# A helical minibinder against serine acetyltransferase

The starting design was a 67-residue minibinder with three helices, set against a mostly helical patch of serine acetyltransferase from Alphaproteobacteria. Every structure and binding effect described here came from prediction, not experiment.

Target sequence: MSAARAMEGAGLVSLWQRMCRLHRRGGASRALANVIRRYIHWRYACHISPLSRPAGWINLPHPVGIVIGHNVEIGENATIYQNVTLGQSGREEGYPVIGADAVIYAGAVVVGPLRIGRASRIGANSVVLSDVPEGATSVGAPARIVTPRRKDRLAG

Starting binder sequence: SEEEEAEDQELVRQVLKVLEEKFGIKFDPGMTDAEKIAMQYKKLNDEDWEELFHILEEQLEELDAQQ

Computed backbone of the complex, before any changes:
């Protein structure tokens, strides 16, 4: 995808961070955060909670259809593709914690008090129901861990 | 940061200005800025919200261009 699409994602991430900051300040700033939340939905078709916790910059290659619930933690430099859902389950207290450098491919669903490890990968349209170790790949609905082969498999 | 806080307060001021000047919303004496902004959920229809979003978008673009 072109630099123009990456720039569009940068705009959403900037607004997301501003929204969360405004919410934490309370008062009129929190009220403004709710205006921004509605704007994000109107402009990007994304539903992002002001209570979400992006730790730093997030990569959004296609900033559309993303749902991020309350208190979801997202590590620095994680990549989140379109139509990804990160949120609490209706059955359990707690929220996903997404590790730094993780890549969550389009349409994946990560719900509940799960730990998604640093630099792990979640395959497209996967439904993740358990923790994913650092560096591991999880795919499927329900998702299963795919043990990486030896380090030279990506070269071959 | 102090710069981010100043930008955020400018955005608050712009939203309040739009509510009063463009949408004719009158605020009671003594209302806090938070209360004033919250009134928009009771006063604005969908078309008003879209107009507010376009104005907000322009303000956000101006802030980004100044960096």
């Amino acid at each position: 995808m072109s630099a123009a699409r990456a720039m569009e994602g940068a705009g959403l991430v900037s607004l997301w961070q501003r929204m969360c900051r405004l919410h934490r300040r309370g008062g009129a700033s929190r009220a403004l955060a709710n205006v921004i939340r509605r704007y994000i939905h109107w402009r990007y078709a994304c539903h992002i909670s002001p209570l979400s916790r992006p730790a730093g910059w997030i990569n959004l290659p296609h900033p559309v259809g993303i749902v991020i619930g309350h208190n979801v933690e997202i590590g620095e430099n994680a990549t989140i593709y379109q139509n990804v859902t990160l949120g609490q389950s209706g059955r359990e207290e707690g929220y996903p914690v997404i590790g730094a450098d993780a890549v969550i491919y389009a349409g994946a669903v990560v719900v509940g008090p799960l730990r998604i490890g640093r630099a792990s990968r979640i395959g497209a349209n996967s439904v993740v129901l358990s923790d994913v170790p650092e560096g591991a790949t999880s795919v499927g609905a329900p998702a299963r861990i795919v043990t990486p082969r030896r380090k030279d498999r990506l070269a071959g | 940061s102090e710069e981010e806080e100043a930008e955020d307060q400018e955005l608050v001021r712009q939203v309040l200005k739009v509510l009063e000047e463009k949408f004719g919303i009158k605020f009671d004496p003594g209302m806090t800025d938070a209360e004033k902004i919250a009134m928009q959920y009771k006063k604005l229809n969908d078309e008003d919200w879209e107009e507010l979003f376009h104005i907000l978008e322009e303000q956000l673009e101006e802030l980004d261009a100044q960096q």

Helix 1 of the binder presented E4, E7 and D8 to the target's arginines R18, R21 and R25, with L11 and V12 packing alongside. Helix 2 lay against target G27, A28, A31 and R38. Helix 3 ran past target R38, Y39 and W42 and reached L15. Each candidate was made from the best design so far, the incumbent, and compared with it. All changes were to the binder.

## Helix 3 and the target's aromatic residues

E57R ranked about level with the starting design, which remained the incumbent. Glutamate had packed on target Y39 and hydrogen-bonded to it. Arginine kept the packing, lost the bond and brought its positive charge near target R43, suggesting that this hydrogen bond was dispensable.

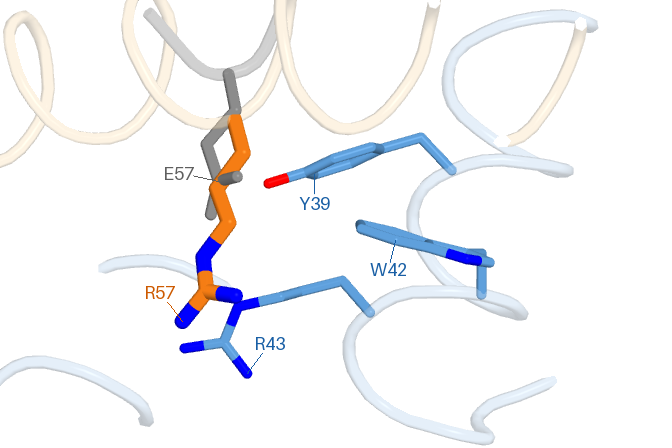
E57R beside target Y39, W42 and R43, with the old side chain gray, the new one orange and target residues blue. These views use one predicted model apiece and draw its polar contacts as dashes; the description keeps to bonds found in a majority of the models.

The pair E50Q and L56Y ranked far worse. E50 had rested on target W42 and L56 on target Y39, but the candidate could not be docked with confidence. A bulky tyrosine may have crowded the interface, though neither change was tried alone.

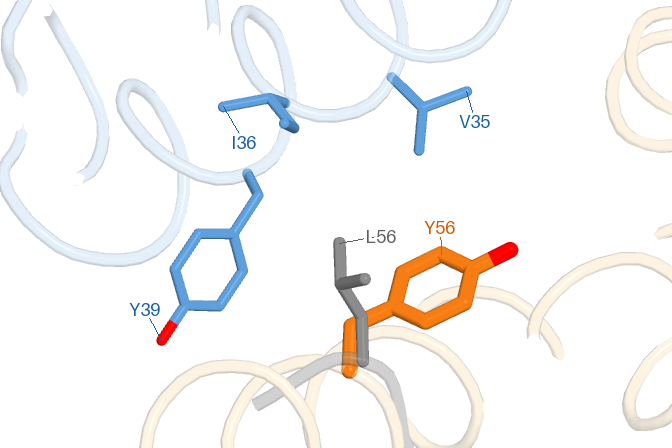
L56Y with target V35, I36 and Y39.

Combining V18A with F53Y produced a candidate that ranked better and became the incumbent. Tyrosine preserved the phenylalanine's packing on target R38, Y39 and W42 and added a hydrogen bond to R38. Binder position 18, in helix 1, made no persistent target contact with either side chain. The new bond was the visible difference, but this comparison could not establish it as the cause.

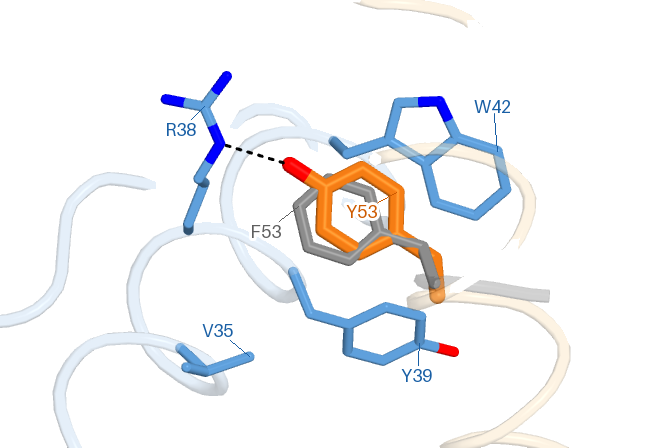
F53Y among target V35, R38, Y39 and W42.

## The flanks of helices 1 and 3

E4W with D64M ranked worse. E4 had formed a salt bridge with target R21, whereas tryptophan packed on target A28, S29 and L32 in a shifted pose. Methionine gave the previously unengaged position 64 contacts with target G11 and L15. The added hydrophobic packing apparently did not make up for the lost salt bridge and other contacts, including the bond from binder Y53 to target R38.

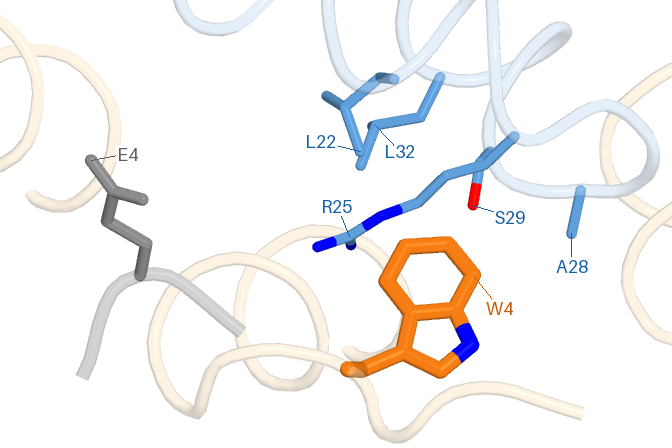
E4W near target R25, A28, S29 and L32, with the old binder laid onto the new pose.

The ranking hardly moved for L52M plus L56M, and the leucines stayed. Position 52 lost its marginal contact with target V35, while position 56 moved from target Y39 to V35 and I36. Methionine is flexible and close to leucine in size, which may have let it find comparable packing.

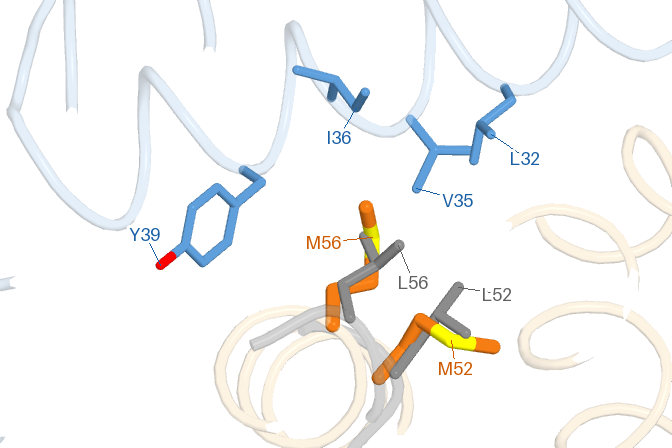
L56M and L52M with target L32, V35, I36 and Y39.

On its own, L11E ranked far worse. Leucine had packed on target R18 and L32. Glutamate formed a salt bridge with R18 instead, while the bridges from binder E4 to target R21 and binder E7 to target R18 disappeared. The position seemed to need nonpolar packing, even with an arginine within reach.

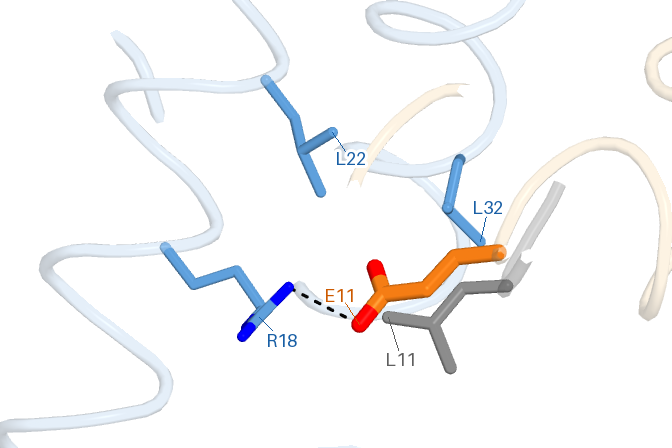
L11E beside target R18, L22 and L32.

A candidate carrying Y53D and L60D ranked far worse and had no reliable pose. Y53 had covered target R38, Y39 and W42, and L60 had packed on target L15 and R18. Short, charged aspartates probably could not replace that coverage, although their separate effects were unresolved.

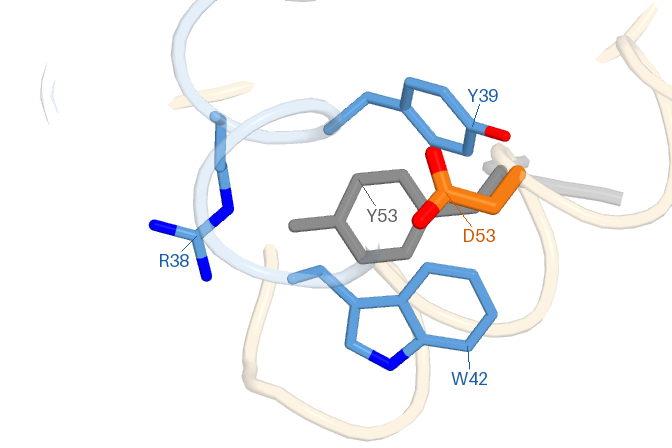
Y53D with target R38, Y39 and W42, the variant laid onto the earlier design's pose.

E7D left the ranking essentially unchanged and was not kept. The shorter acid only grazed target R18, where glutamate had made a salt bridge. That particular bridge appeared to contribute little, perhaps because binder D8 also paired with R18.

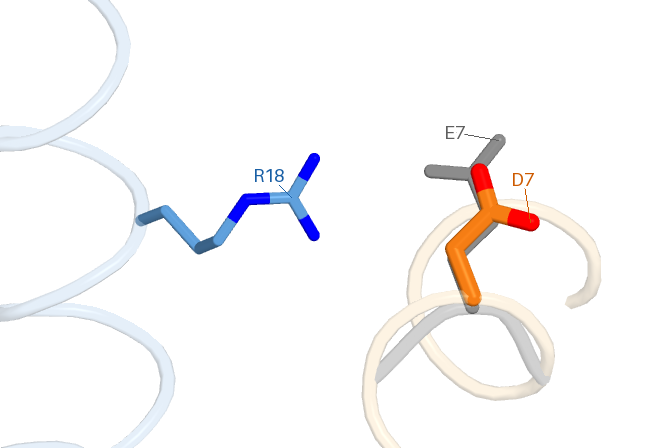
E7D next to target R18.

L56V ranked worse than the incumbent. Leucine had reached target Y39, but valine merely brushed target V35. The shorter side chain probably left a gap, and its branching near the backbone also suits a helix less well.

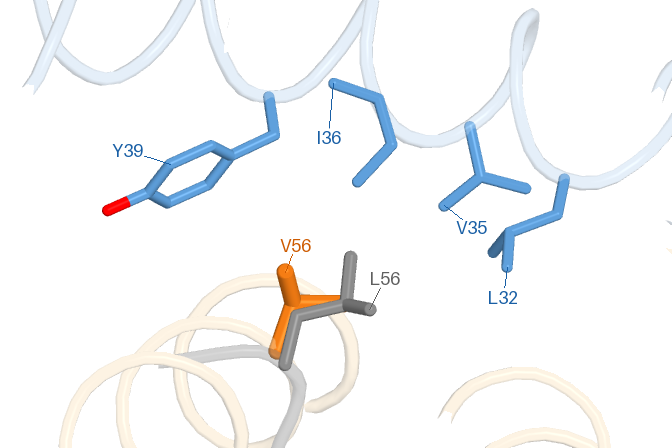
L56V with target L32, V35, I36 and Y39.

Together, H54Y and E61A ranked about the same, so neither was adopted. Tyrosine packed on target W42 as histidine had, and position 61 stayed clear of the target. Either ring seemed adequate beside the tryptophan.

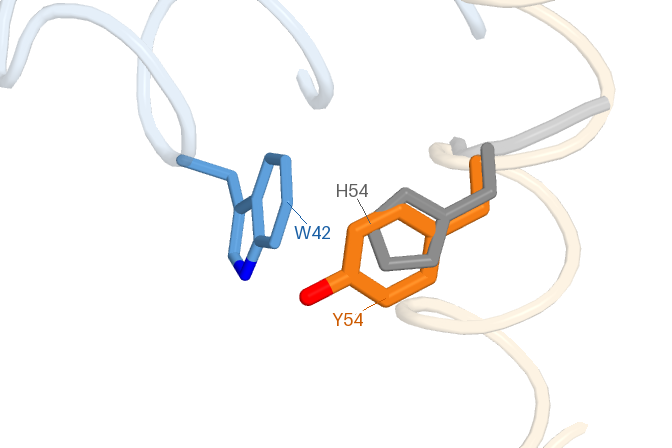
H54Y against target W42.

The combination of S1E and E4L ranked worse. Position 1 made only glancing contact with target R25 before and after. Leucine at position 4 still packed on target R21 but could not form a salt bridge. That loss was a plausible cause, consistent with the E4W candidate, though both included a second change.

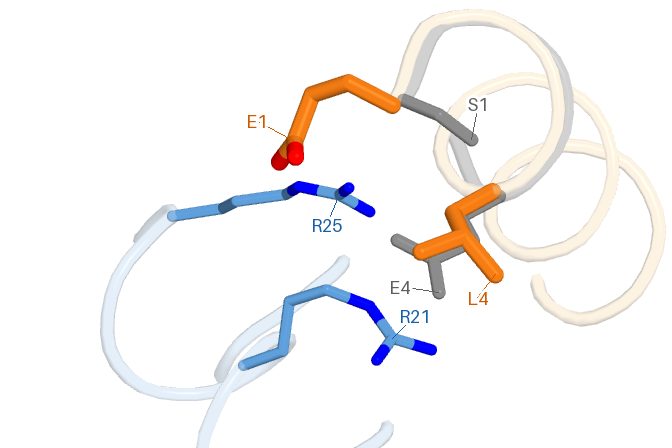
E4L and S1E near target R21 and R25.

## The middle of the interface

Y53W accompanied by E61Q ranked worse. Tryptophan retained packing on target R38, Y39 and W42 and added V35, but lacked the hydrogen bond to R38. Position 61 again made no lasting contact. The larger ring may have fitted less comfortably despite touching more of the target.

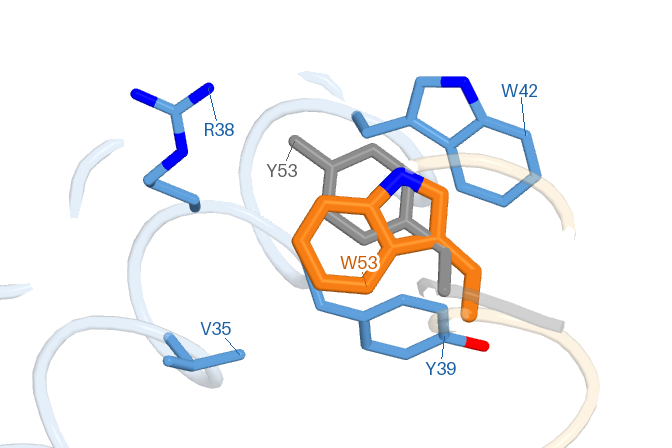
Y53W among target V35, R38, Y39 and W42.

With I37P and L52K, the design ranked far worse. I37 had packed on target A31 and L52 had lightly touched target V35; neither replacement held a contact. The pose shifted, and binder E4 and D8 lost their salt bridges to target R21 and R25, respectively. Proline may have distorted helix 2, or lysine may have disturbed a nonpolar region.

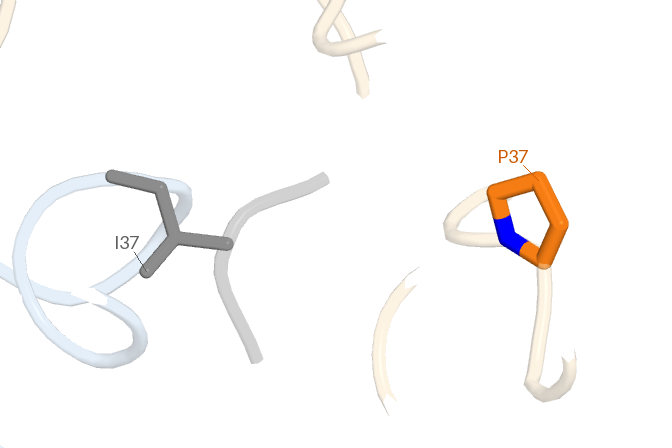
I37P, with the old binder laid onto the new pose and no target residue close enough to be drawn.

Y53Q paired with L56Y ranked far worse, and no dependable pose emerged. The pair removed the ring lying across target R38, Y39 and W42 and enlarged the neighbor that had packed on Y39. Both candidates containing L56Y had behaved this way, which cast suspicion on it without isolating it.

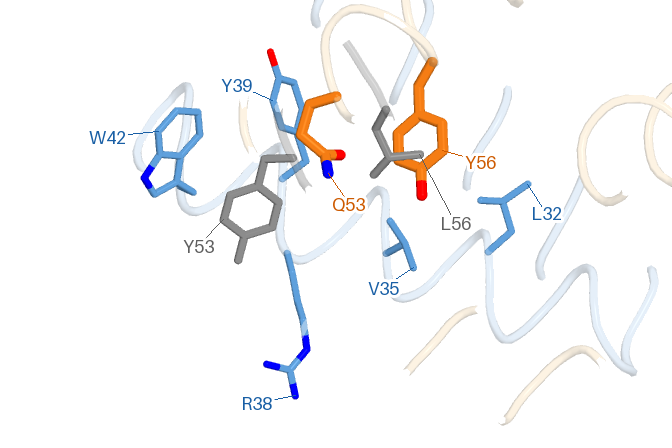
Y53Q and L56Y with target L32, V35, R38, Y39 and W42.

V15P and L52T together also ranked far worse, leaving the binder's placement uncertain. The original residues had only skimmed target L32 and V35, respectively. Such light contacts suggested a structural explanation: proline interrupts a helix's backbone hydrogen bonds, and threonine is a poorer helix former than leucine.

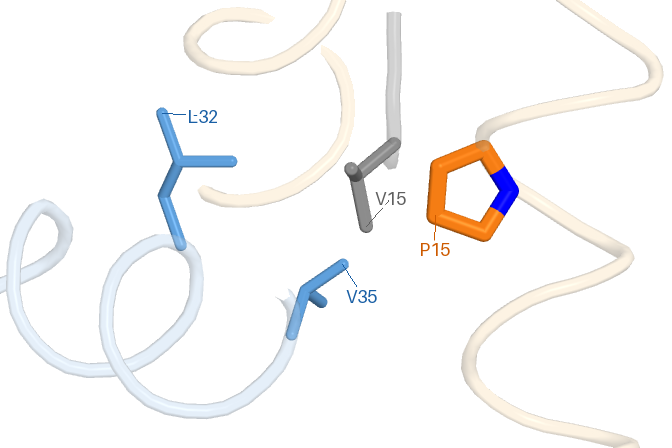
V15P near target L32 and V35.

## Helix 1 and the arginine cluster

The single change D8W ranked far worse. Aspartate had formed salt bridges with target R18, R21 and R25 while packing on L22 and R25. Tryptophan only packed on R18 and L22. New bridges from binder E5 and D64 did not rescue the candidate, suggesting that the cluster needed a compact acid at its center.

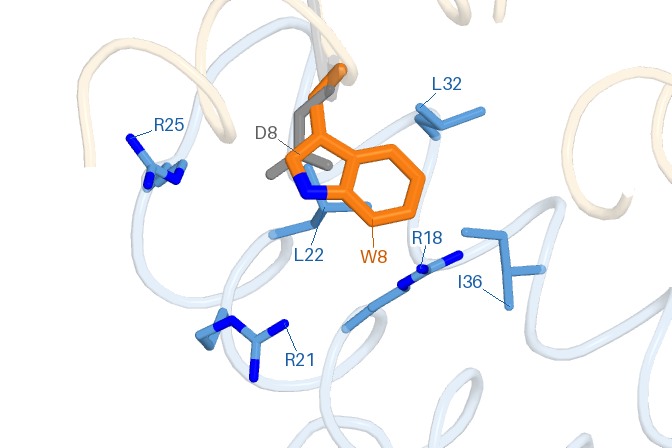
D8W among target R18, R21, L22 and R25.

## Around target V35 and R38

Y53I ranked far worse. Isoleucine still packed on target Y39 and W42 but lost both the packing and the hydrogen bond with R38, even as binder Q40 picked up a bond to that arginine. Being hydrophobic was apparently insufficient: a flat ring could span all three residues where a branched chain did not.

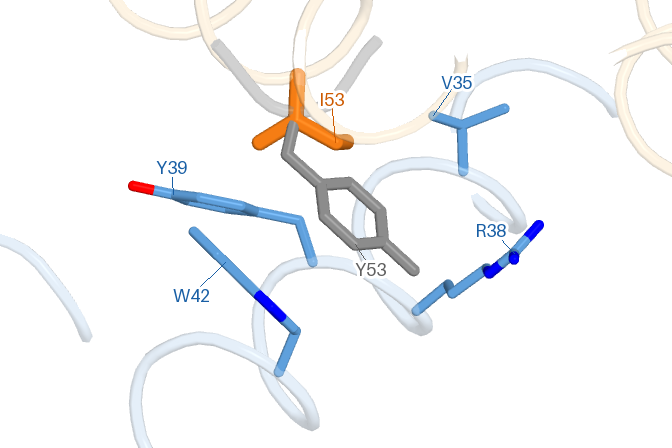
Y53I with target V35, R38, Y39 and W42.

Restoring phenylalanine through Y53F ranked on a par with the incumbent, which kept its tyrosine. Packing on target R38, Y39 and W42 survived without the hydrogen bond, so the ring seemed to matter much more than the hydroxyl. This also suggested that V18A had contributed to the earlier improvement, in a way the contacts did not explain.

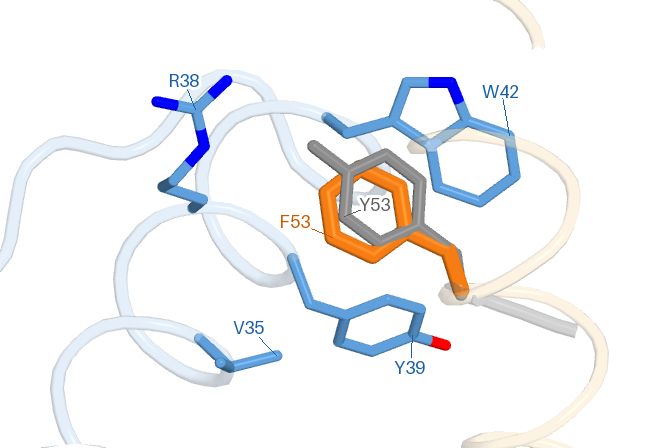
Y53F among target V35, R38, Y39 and W42.

Y41F ranked better and took over as the incumbent. In the preceding incumbent, this helix 2 tyrosine had hydrogen-bonded to the backbone of target V35. Phenylalanine instead packed on target A31 and V35, and target R25 traded its salt bridge with binder D8 for one with E5. Removing the hydroxyl may have let the ring settle onto a nonpolar patch without the cost of burying a polar group.

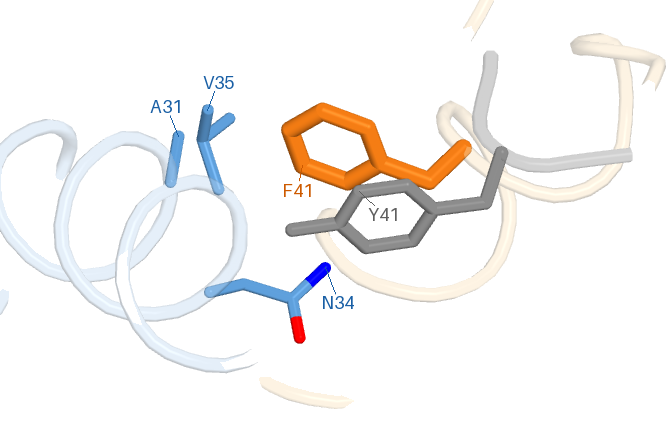
Y41F beside target A31, N34 and V35.

## What the target wants from a binder

The best design carried V18A, F53Y and Y41F. It ranked far better than the start, and its interface was predicted with confidence.

Final binder sequence: SEEEEAEDQELVRQVLKALEEKFGIKFDPGMTDAEKIAMQFKKLNDEDWEELYHILEEQLEELDAQQ

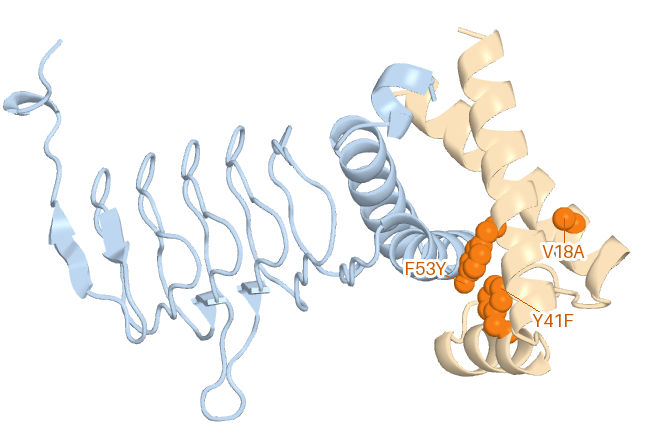
The whole final complex, with the target pale blue, the binder pale orange and side chains that differ from the start as orange spheres.

The predictions favored acids on helix 1 facing the target's arginines, above all a compact one at binder position 8, which paired with target R18 and R21. Binder E7 was more tolerant. The case for E4 was tentative, since it was never changed alone and only packed on R21 in the final model.

Beside those charges, the predictions favored nonpolar packing: leucine at binder position 11 against target R18 and L32, and phenylalanine at 41 against target A31 and V35. Position 53 suited tyrosine or phenylalanine across target R38, Y39 and W42. Position 56 suited a side chain with the reach of leucine or methionine, near target I36 and Y39.

The clearest things to avoid for predicted binding were tryptophan at binder position 8, glutamate at 11, isoleucine at 53 and valine at 56. Paired changes also cautioned against prolines within helices, tyrosine at 56, tryptophan or polar nonaromatic residues at 53, and aspartate at 60. An added salt bridge or hydrogen bond was no guarantee of a better ranking, particularly when it displaced good packing.